The binder covers a mostly helical face of a putative YkoF thiamin/hydroxymethyl pyrimidine-binding protein from Koleobacter methoxysyntrophicus, along with an adjoining loop and strand. The binder is an antibody Fv. All structures and binding outcomes here are computed predictions, not measurements.

Target: MSCQLAFYPLETKNINDAVNQVLSIIDTAPVQSETTPLNTLIFGELENIVKLLEKIASVMDKRGIKFAMQVSLSNHCGCKG

Starting Fv: VH: EVQLVESGGGLVQPGGSLRLSCAASGFIDSKISIHWVRQAPGKGLEWVGWIYLGNGYTDYADSVKGRFTISADTSKNTAYLQMNSLRAEDTAVYYCARLKSDEDYWGQGTLVTVSS VL: DIQMTQSPSSLSASVGDRVTITCRASQDDFDYFAWYQQKPGKAPKLLIYSADKLQSGVPSRFSGSGSGTDFTLTISSLQPEDFATYYCQQHDDLIYTFGQGTKVEIK

Computed backbone of the complex, before any changes:
């Protein structure tokens, strides 16, 4: 399963800090990831990806960080090893 | 290849201070988390704390909060563990590690002995 | 912090035996659960992640199960290279905790 994640902090001066918090959360999950200038690509089992997306949203909400998040899922992995 | 190398261990008196280094190499992305895990002689593993190199975010085990500080120099891909107010129970082999949920990398460990 | 309690603290077994190690968490508000193996003089090695998934290169005789606060590591047929100390571990995005360890020895 592959996932394309674009995370958009809203109403904050510290955009880079918010993005880096999300990246640190991804780093703890049982997934492989690759951050590009446009998005973060996440590869792994669907169950783990869904849990990770829920965790990102929950943590940002608890920390009072407003956000938008665009998610695309595919069962066709275009990843290079 | 991925490598983690600890350094800075040694003998120190109770109440003293010591700084450990963890040099990381072979990682493609410098935005990784680095963990410190210690093991007292004949005892189990104890997680000490971690740093996310992307923003310097840290957290610590309760047993070391207020005494230990984790920092990093990202230009050198190096994490540091500053240990202050050392006690006999801090005697251990200290590992630095990359602990992603589905993969792990460990250094060789560096021994810290806190004794009079 | 969440405390992880392993049972038993040590056990003796023969090659070919089925070995079961349990781990109980003091709370269930963590995200990920793992098992590590450590041999004397060596750094630990990840064995099982996400409670029941084998790490690459880990033999299929190892399996993990459990959810909530109760987790189990099973070795279906113990081999000579499996005599080691085993640790359970949990984490969320903030805190990591290891169990106290279970030493598996030759009988």
């Amino acid at each position: 399963m592959s996932c394309q994640l674009a995370f958009y902090p809203l109403e904050t001066k510290n955009i880079n800090d918010a993005v880096n918090q999300v990246l640190s959360i991804i780093d703890t999950a049982p997934v492989q990831s690759e951050t590009t200038p446009l998005n973060t690509l996440i590869f792994g089992e669907l169950e783990n990806i869904v849990k990770l997306l829920e965790k990102i949203a929950s943590v940002m909400d608890k920390r009072g960080i407003k956000f938008a998040m665009q998610v695309s899922l595919s069962n066709h992995c275009g990843c290079k090893g | 290849e991925v490598q983690l190398v600890e350094s800075g261990g040694g003998l120190v008196q109770p109440g003293g201070s010591l700084r450990l280094s963890c040099a990381a190499s072979g990682f493609i992305d410098s935005k990784i988390s680095i963990h410190w895990v210690r093991q007292a002689p004949g005892k189990g593993l104890e997680w000490v704390g971690w740093i996310y190199l992307g923003n310097g975010y840290t957290d610590y085990a309760d047993s070391v909060k207020g005494r230990f500080t984790i920092s990093a120099d990202t230009s050198k891909n190096t994490a540091y563990l500053q240990m202050n107010s050392l006690r006999a129970e801090d005697t251990a082999v200290y590992y630095c590690a990359r602990l992603k949920s589905d993969e792990d990398y460990w250094g060789q460990g560096t021994l810290v002995t806190v004794s009079s | 912090d969440i405390q992880m309690t392993q049972s038993p603290s040590s056990l003796s077994a023969s090659v070919g035996d089925r070995v079961t190690i349990t781990c109980r968490a003091s709370q269930d508000d963590f995200d990920y659960f793992a098992w590590y193996q450590q041999k004397p003089g060596k750094a630990p090695k990840l064995l099982i992640y996400s409670a029941d998934k084998l790490q690459s290169g880990v033999p299929s005789r190892f399996s993990g199960s459990g959810s909530g606060t109760d987790f189990t590591l099973t070795i279906s047929s113990l081999q000579p290279e499996d005599f080691a100390t085993y640790y359970c571990q949990q984490h969320d995005d903030l805190i990591y905790t290891f169990g106290q360890g279970t030493k598996v020895e030759i009988k």

Numbering runs sequentially along each chain. Binder residues are marked VH or VL, and unmarked residues belong to the target. At the start, VH S33, VH R98 and VH K100 gather around D27, while VL faces the basic K51, K55 and R63.

## Mutant 1

The VL D92Y+Y96F mutant is built from the starting sequence and is predicted to be the stronger binder. In CDR-L3, VL D92 only grazes K55, whereas the tyrosine packs against hydrophobic V59. VL F96 settles against T28, which VL Y96 hardly reached. The pose shifts, bringing VH W50 onto S24 and taking VL D31 off K51 and K55. Better nonpolar packing may explain the gain, though neither substitution is isolated. Both enter the parent sequence, the best design so far.

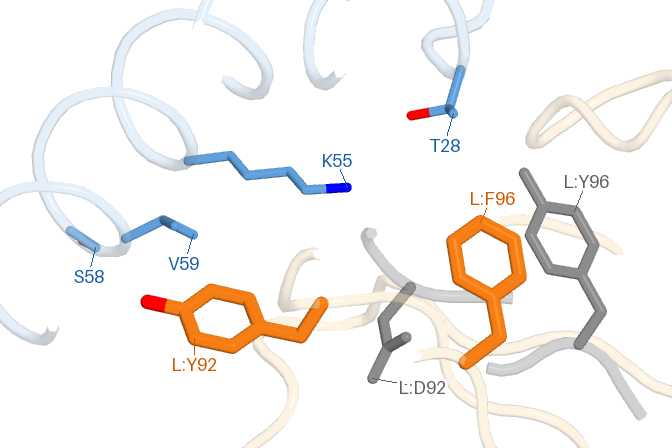
VL D92Y+Y96F near T28, K55 and V59, with old side chains gray, new ones orange and target residues blue. In every panel, a dashed line is a polar contact in that particular model; the discussion ignores those that don't recur across predictions.

## Mutant 2

With VH S101E and VL H91D+I95P installed, the Fv is expected to be a superior binder. In CDR-H3, VH E101 keeps the serine's backbone pairing with T28 and packing on P30, and trades its other hydrogen bond to T28 for a salt bridge to K51. VL 91 hydrogen-bonds to K55 through its backbone as before, and VL 95 makes no steady contact either way. Added negative charge plausibly suits these lysines, but the credit is shared. All three are kept.

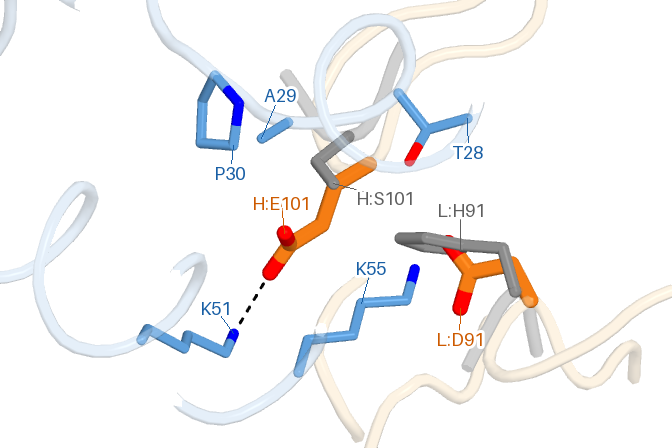
VH S101E and VL H91D beside T28, P30, K51 and K55.

## Mutant 3

VH I32L+Y57W with VL Y92W merits a look: it severely impairs predicted binding. In the parent sequence, VH I32 skims D27, VH Y57 rests on N20 and Q21, and VL Y92 packs against K55 and V59 and hydrogen-bonds to S58. The mutant has no reliable pose, so crowding by the larger tryptophans is only a guess. The parent sequence stays.

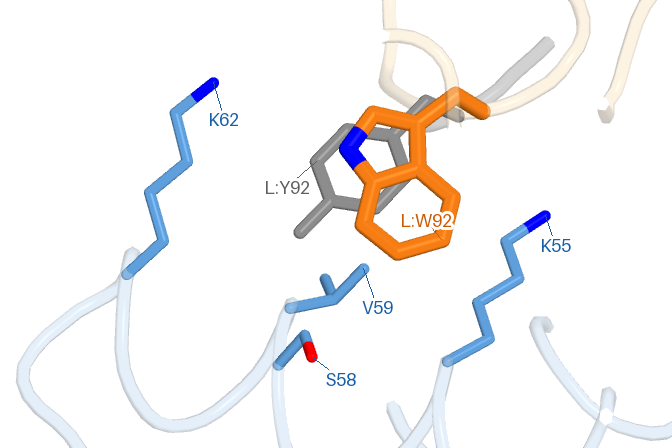
VL Y92W with K55, S58, V59 and K62.

## Mutant 4

Built from the same parent sequence, VH I32Y with VL Y32D is modelled as a far weaker binder and is dropped. VH 32 stays at the fringe of D27. In CDR-L1, VL Y32 lies against K51 and K55 and hydrogen-bonds to the K51 backbone, while aspartate offers only a salt bridge to K51. A charge pair may be a poor replacement for a ring lying along the lysines' aliphatic stems.

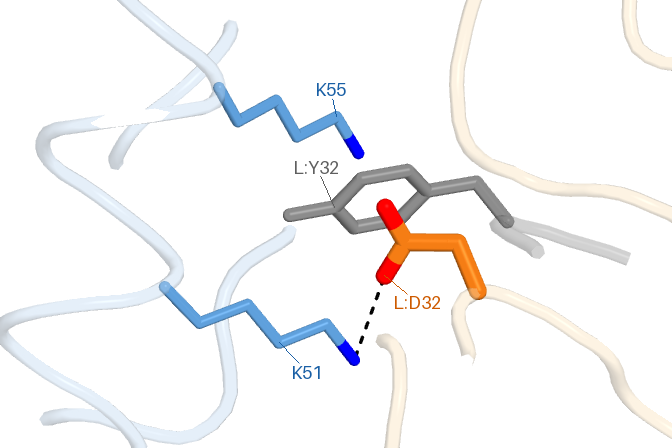
VL Y32D next to K51 and K55.

## Mutant 5

With VH I32K+W50T and VL D93V in place, the Fv is predicted to be a greatly inferior binder. The substitutions remove the ring that VH W50 lays on S24 and the carboxylate that VL D93 pairs with K62 and R63, and put a charge at peripheral VH 32. No dependable pose emerges to separate their effects. None is kept.

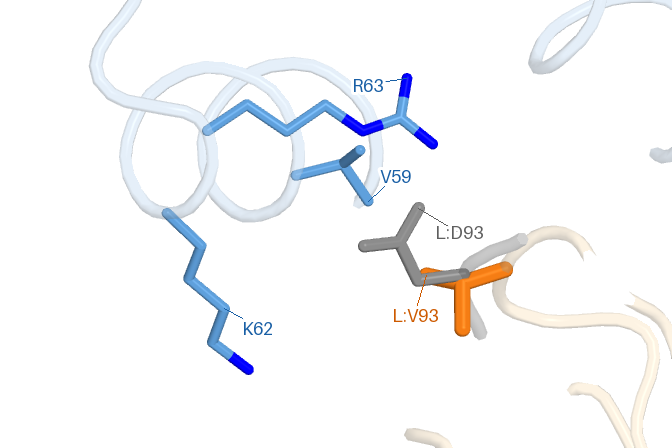
VL D93V with V59, K62 and R63.

## Mutant 6

VH N55T+R98E impairs computed binding and is set aside. In CDR-H2, the hydrogen bond from VH N55 to N20 becomes simple packing. VH R98 forms a salt bridge with D27, so glutamate there puts like charges together, and VH K100 also loses its hydrogen bond to the A29 backbone. Repulsion is a likely contributor.

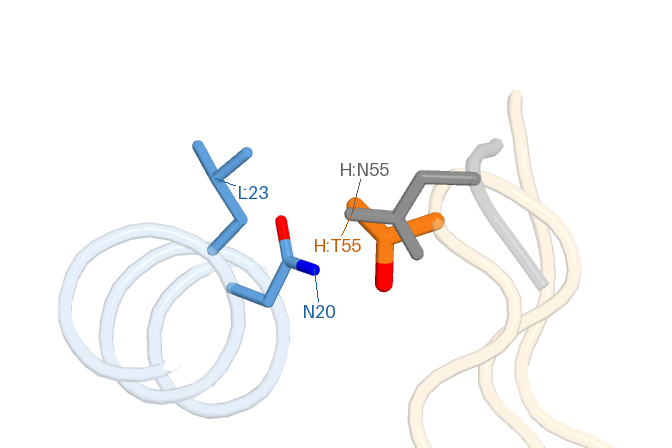
VH N55T near N20 and L23.

## Mutant 7

The mutant combining VH I32Y+N55L with VL D93P is predicted to be the weaker binder. VH 32 remains marginal, and VH L55 packs on T35 instead of bonding to N20. VL P93 gives up the salt bridges to K62 and R63 for contact with I25 and V59. The pose moves, gaining aromatic packing on L23 but losing the VH E101 salt bridge to K51. The nonpolar gains apparently fail to repay the polar losses, and the parent sequence stands.

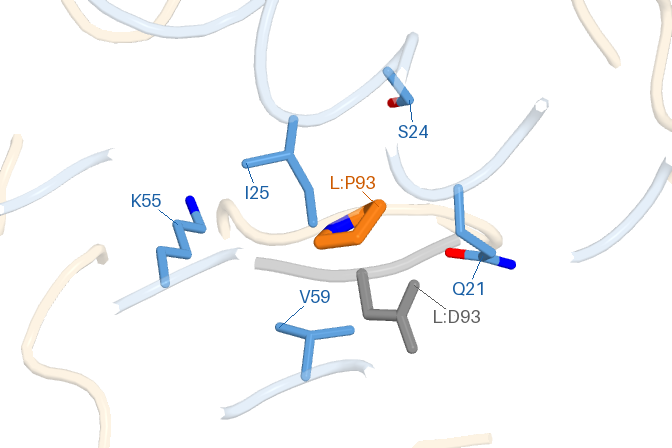
VL D93P near I25, K55 and V59, with the old binder laid onto the new pose.

## Mutant 8

With VH K31D installed, the Fv is expected to be a roughly equivalent binder. Lysine and aspartate alike only brush D27, so this CDR-H1 position seems too remote for a charge reversal to matter. The parent sequence keeps its lysine.

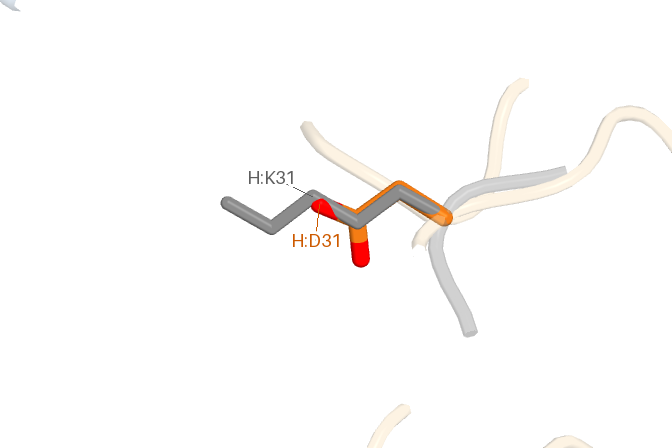
VH K31D, with no target residue close enough to be drawn.

## Mutant 9

VL D93E deserves attention, as it improves predicted binding. Glutamate preserves the salt bridges to K62 and R63 and also packs against K62, probably thanks to its extra methylene. Across the interface, VH W50 and VH Y52 gain packing on L23, VH W50 replaces VH N55 in hydrogen-bonding to N20, and VH S33 loses its backbone bond to D27. The substitution is carried forward.

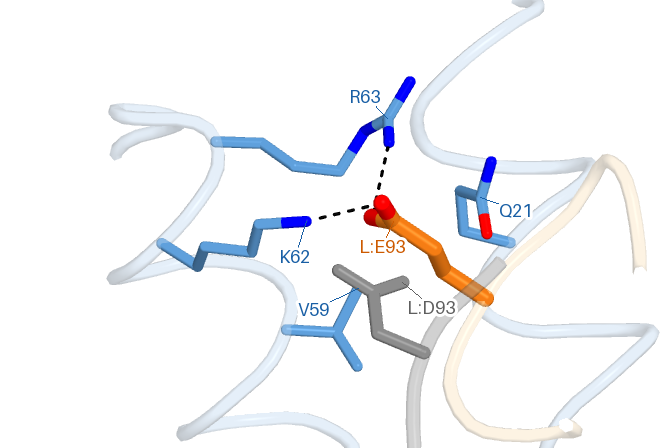
VL D93E with Q21, V59, K62 and R63.

## Mutant 10

The VL Y32W mutant, made from the new parent sequence, is computed to be a much weaker binder and is discarded. Tryptophan packs on K51 and K55 just as tyrosine does, so local contacts do not explain the drop. Hydrogen bonds vanish elsewhere: VH W50 to N20, VH Y52 to T35, and VL Y92 to the S58 backbone. The larger ring may disturb how the Fv sits.

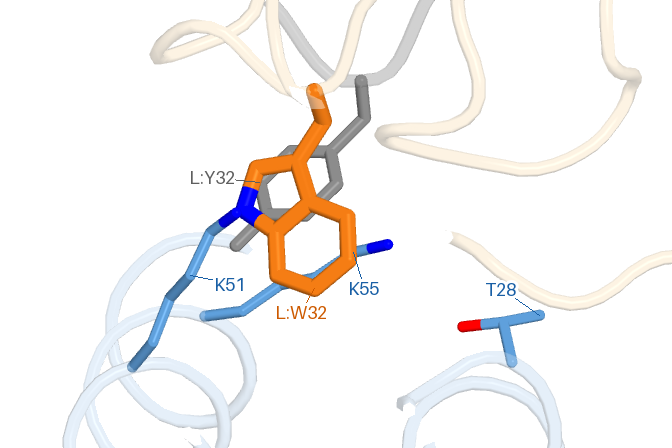
VL Y32W with T28, K51 and K55.

## Mutant 11

With VH Y57N installed, the Fv is predicted to be a superior binder. The tyrosine packs on V19 and L23. Asparagine retains L23 and hydrogen-bonds to N20, taking over from VH W50. VH S33 regains its backbone bond to D27, and VH E101 packs on T28 as VL F96 leaves it. A compact amide appears to suit N20 better than a ring does, and it joins the parent sequence.

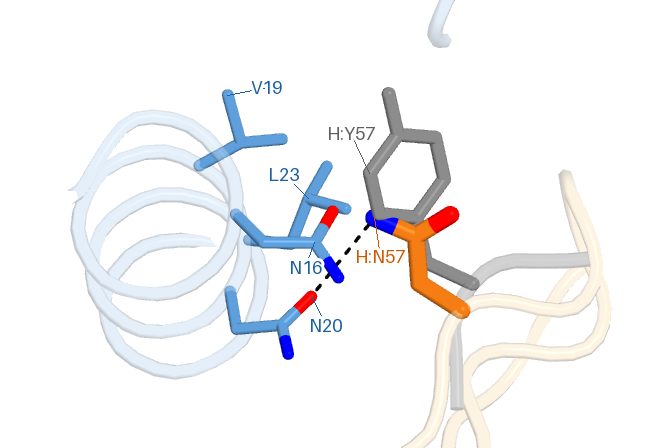
VH Y57N among N16, V19, N20 and L23.

## Mutant 12

VL Y32S+E93P sharply impairs modelled binding and is not kept. VL S32 hydrogen-bonds to K55 but lacks the ring's packing on K51 and K55. VL P93 forfeits the salt bridges to K62 and R63 and scarcely reaches Q21 or R63. VH E101 gains a salt bridge to K55, but VH D59 ends up near the like-charged D17. Either substitution could be responsible, since each removes contacts with the basic patch.

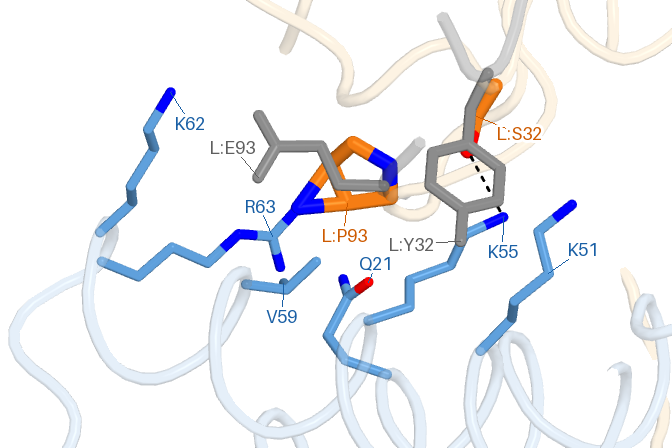
VL Y32S+E93P with K51, K55, K62 and R63.

## Mutant 13

The VH R98L+L99F mutant is expected to bind more weakly than the parent sequence, which is retained. Leucine at VH 98 loses the D27 salt bridge and finds no steady partner. VH F99, like the leucine it replaces, hardly meets the target. Together with VH R98E, this suggests that D27 favors a positive partner, although neither substitution is tested alone.

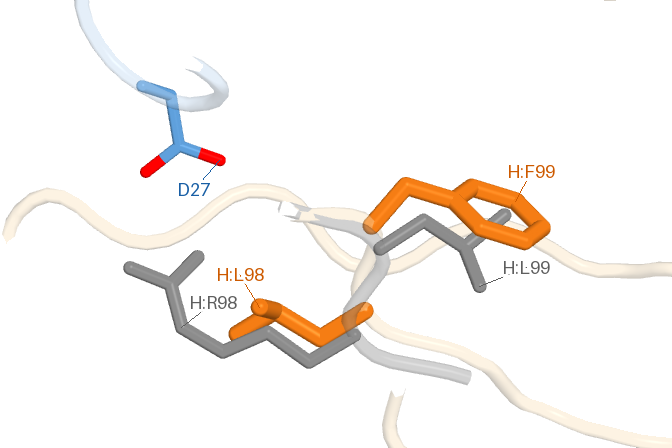
VH R98L+L99F near D27.

## Mutant 14

With VH W50Q+T58Y and VL S50Q installed, the Fv is predicted to be a far inferior binder. VH W50 spans N20, L23 and S24, whereas glutamine just skims S24. VH Y58 loses the threonine's backbone hydrogen bond to N20, VL 50 stays peripheral, and VH Y52 comes away from L23 and T35. Weakened CDR-H2 contact with the helix is the probable cause. All three are dropped.

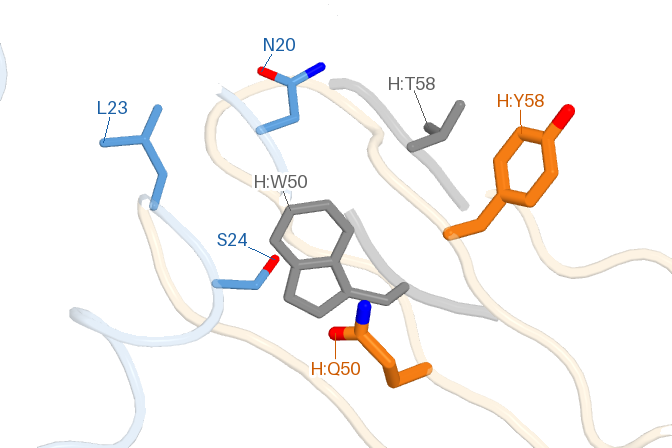
VH W50Q+T58Y facing N20, L23 and S24.

## Mutant 15

VH S33I is worth a look, because it greatly impairs predicted binding. The serine hydrogen-bonds to D27 through both its backbone and its hydroxyl. Isoleucine packs on L23 and D27 without those bonds, and VH W50 loses S24. A hydrophobic side chain probably leaves the carboxylate poorly satisfied. The serine stays.

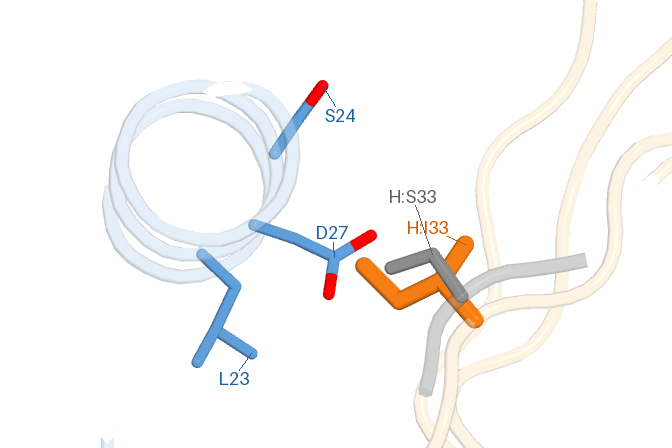
VH S33I with L23, S24 and D27.

## The resulting design

Mutant 11 is the best overall, with a confidently modelled interface and far better predicted binding than the start. It carries VH Y57N+S101E and VL H91D+D92Y+D93E+I95P+Y96F.

Final Fv: VH: EVQLVESGGGLVQPGGSLRLSCAASGFIDSKISIHWVRQAPGKGLEWVGWIYLGNGNTDYADSVKGRFTISADTSKNTAYLQMNSLRAEDTAVYYCARLKEDEDYWGQGTLVTVSS VL: DIQMTQSPSSLSASVGDRVTITCRASQDDFDYFAWYQQKPGKAPKLLIYSADKLQSGVPSRFSGSGSGTDFTLTISSLQPEDFATYYCQQDYELPFTFGQGTKVEIK

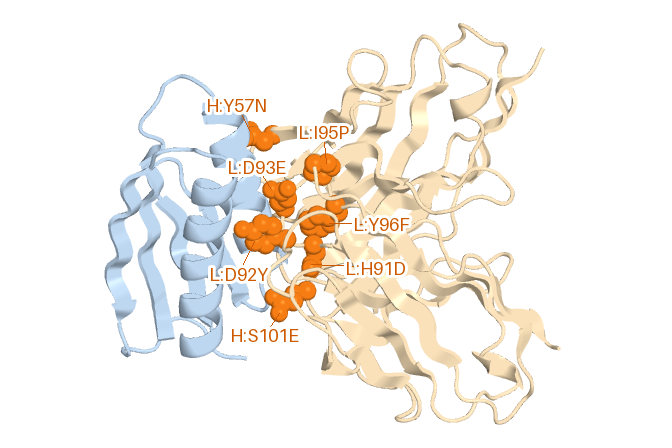
The final complex, with the target pale blue, the binder pale orange and side chains that differ from the start as orange spheres.

## What the target wants

Around D27, the predictions favor a small hydrogen-bond donor at VH 33 and arginine at VH 98, with VH K100 bonding to the nearby target backbone. Along N20, L23 and S24, they favor aromatic packing from VH W50 and VH Y52 beside a compact amide at VH 57.

On the basic side, they favor glutamates at VH 101 for K51 and at VL 93 for K62 and R63. Tyrosines complete the fit, at VL 32 against K51 and K55 and at VL 92 against S58 and V59.

Single substitutions argue most clearly against isoleucine at VH 33 and tryptophan at VL 32. Combined mutants also caution against losing the ring at VL 32 or VH 50, the positive charge at VH 98, or the negative charge at VL 93.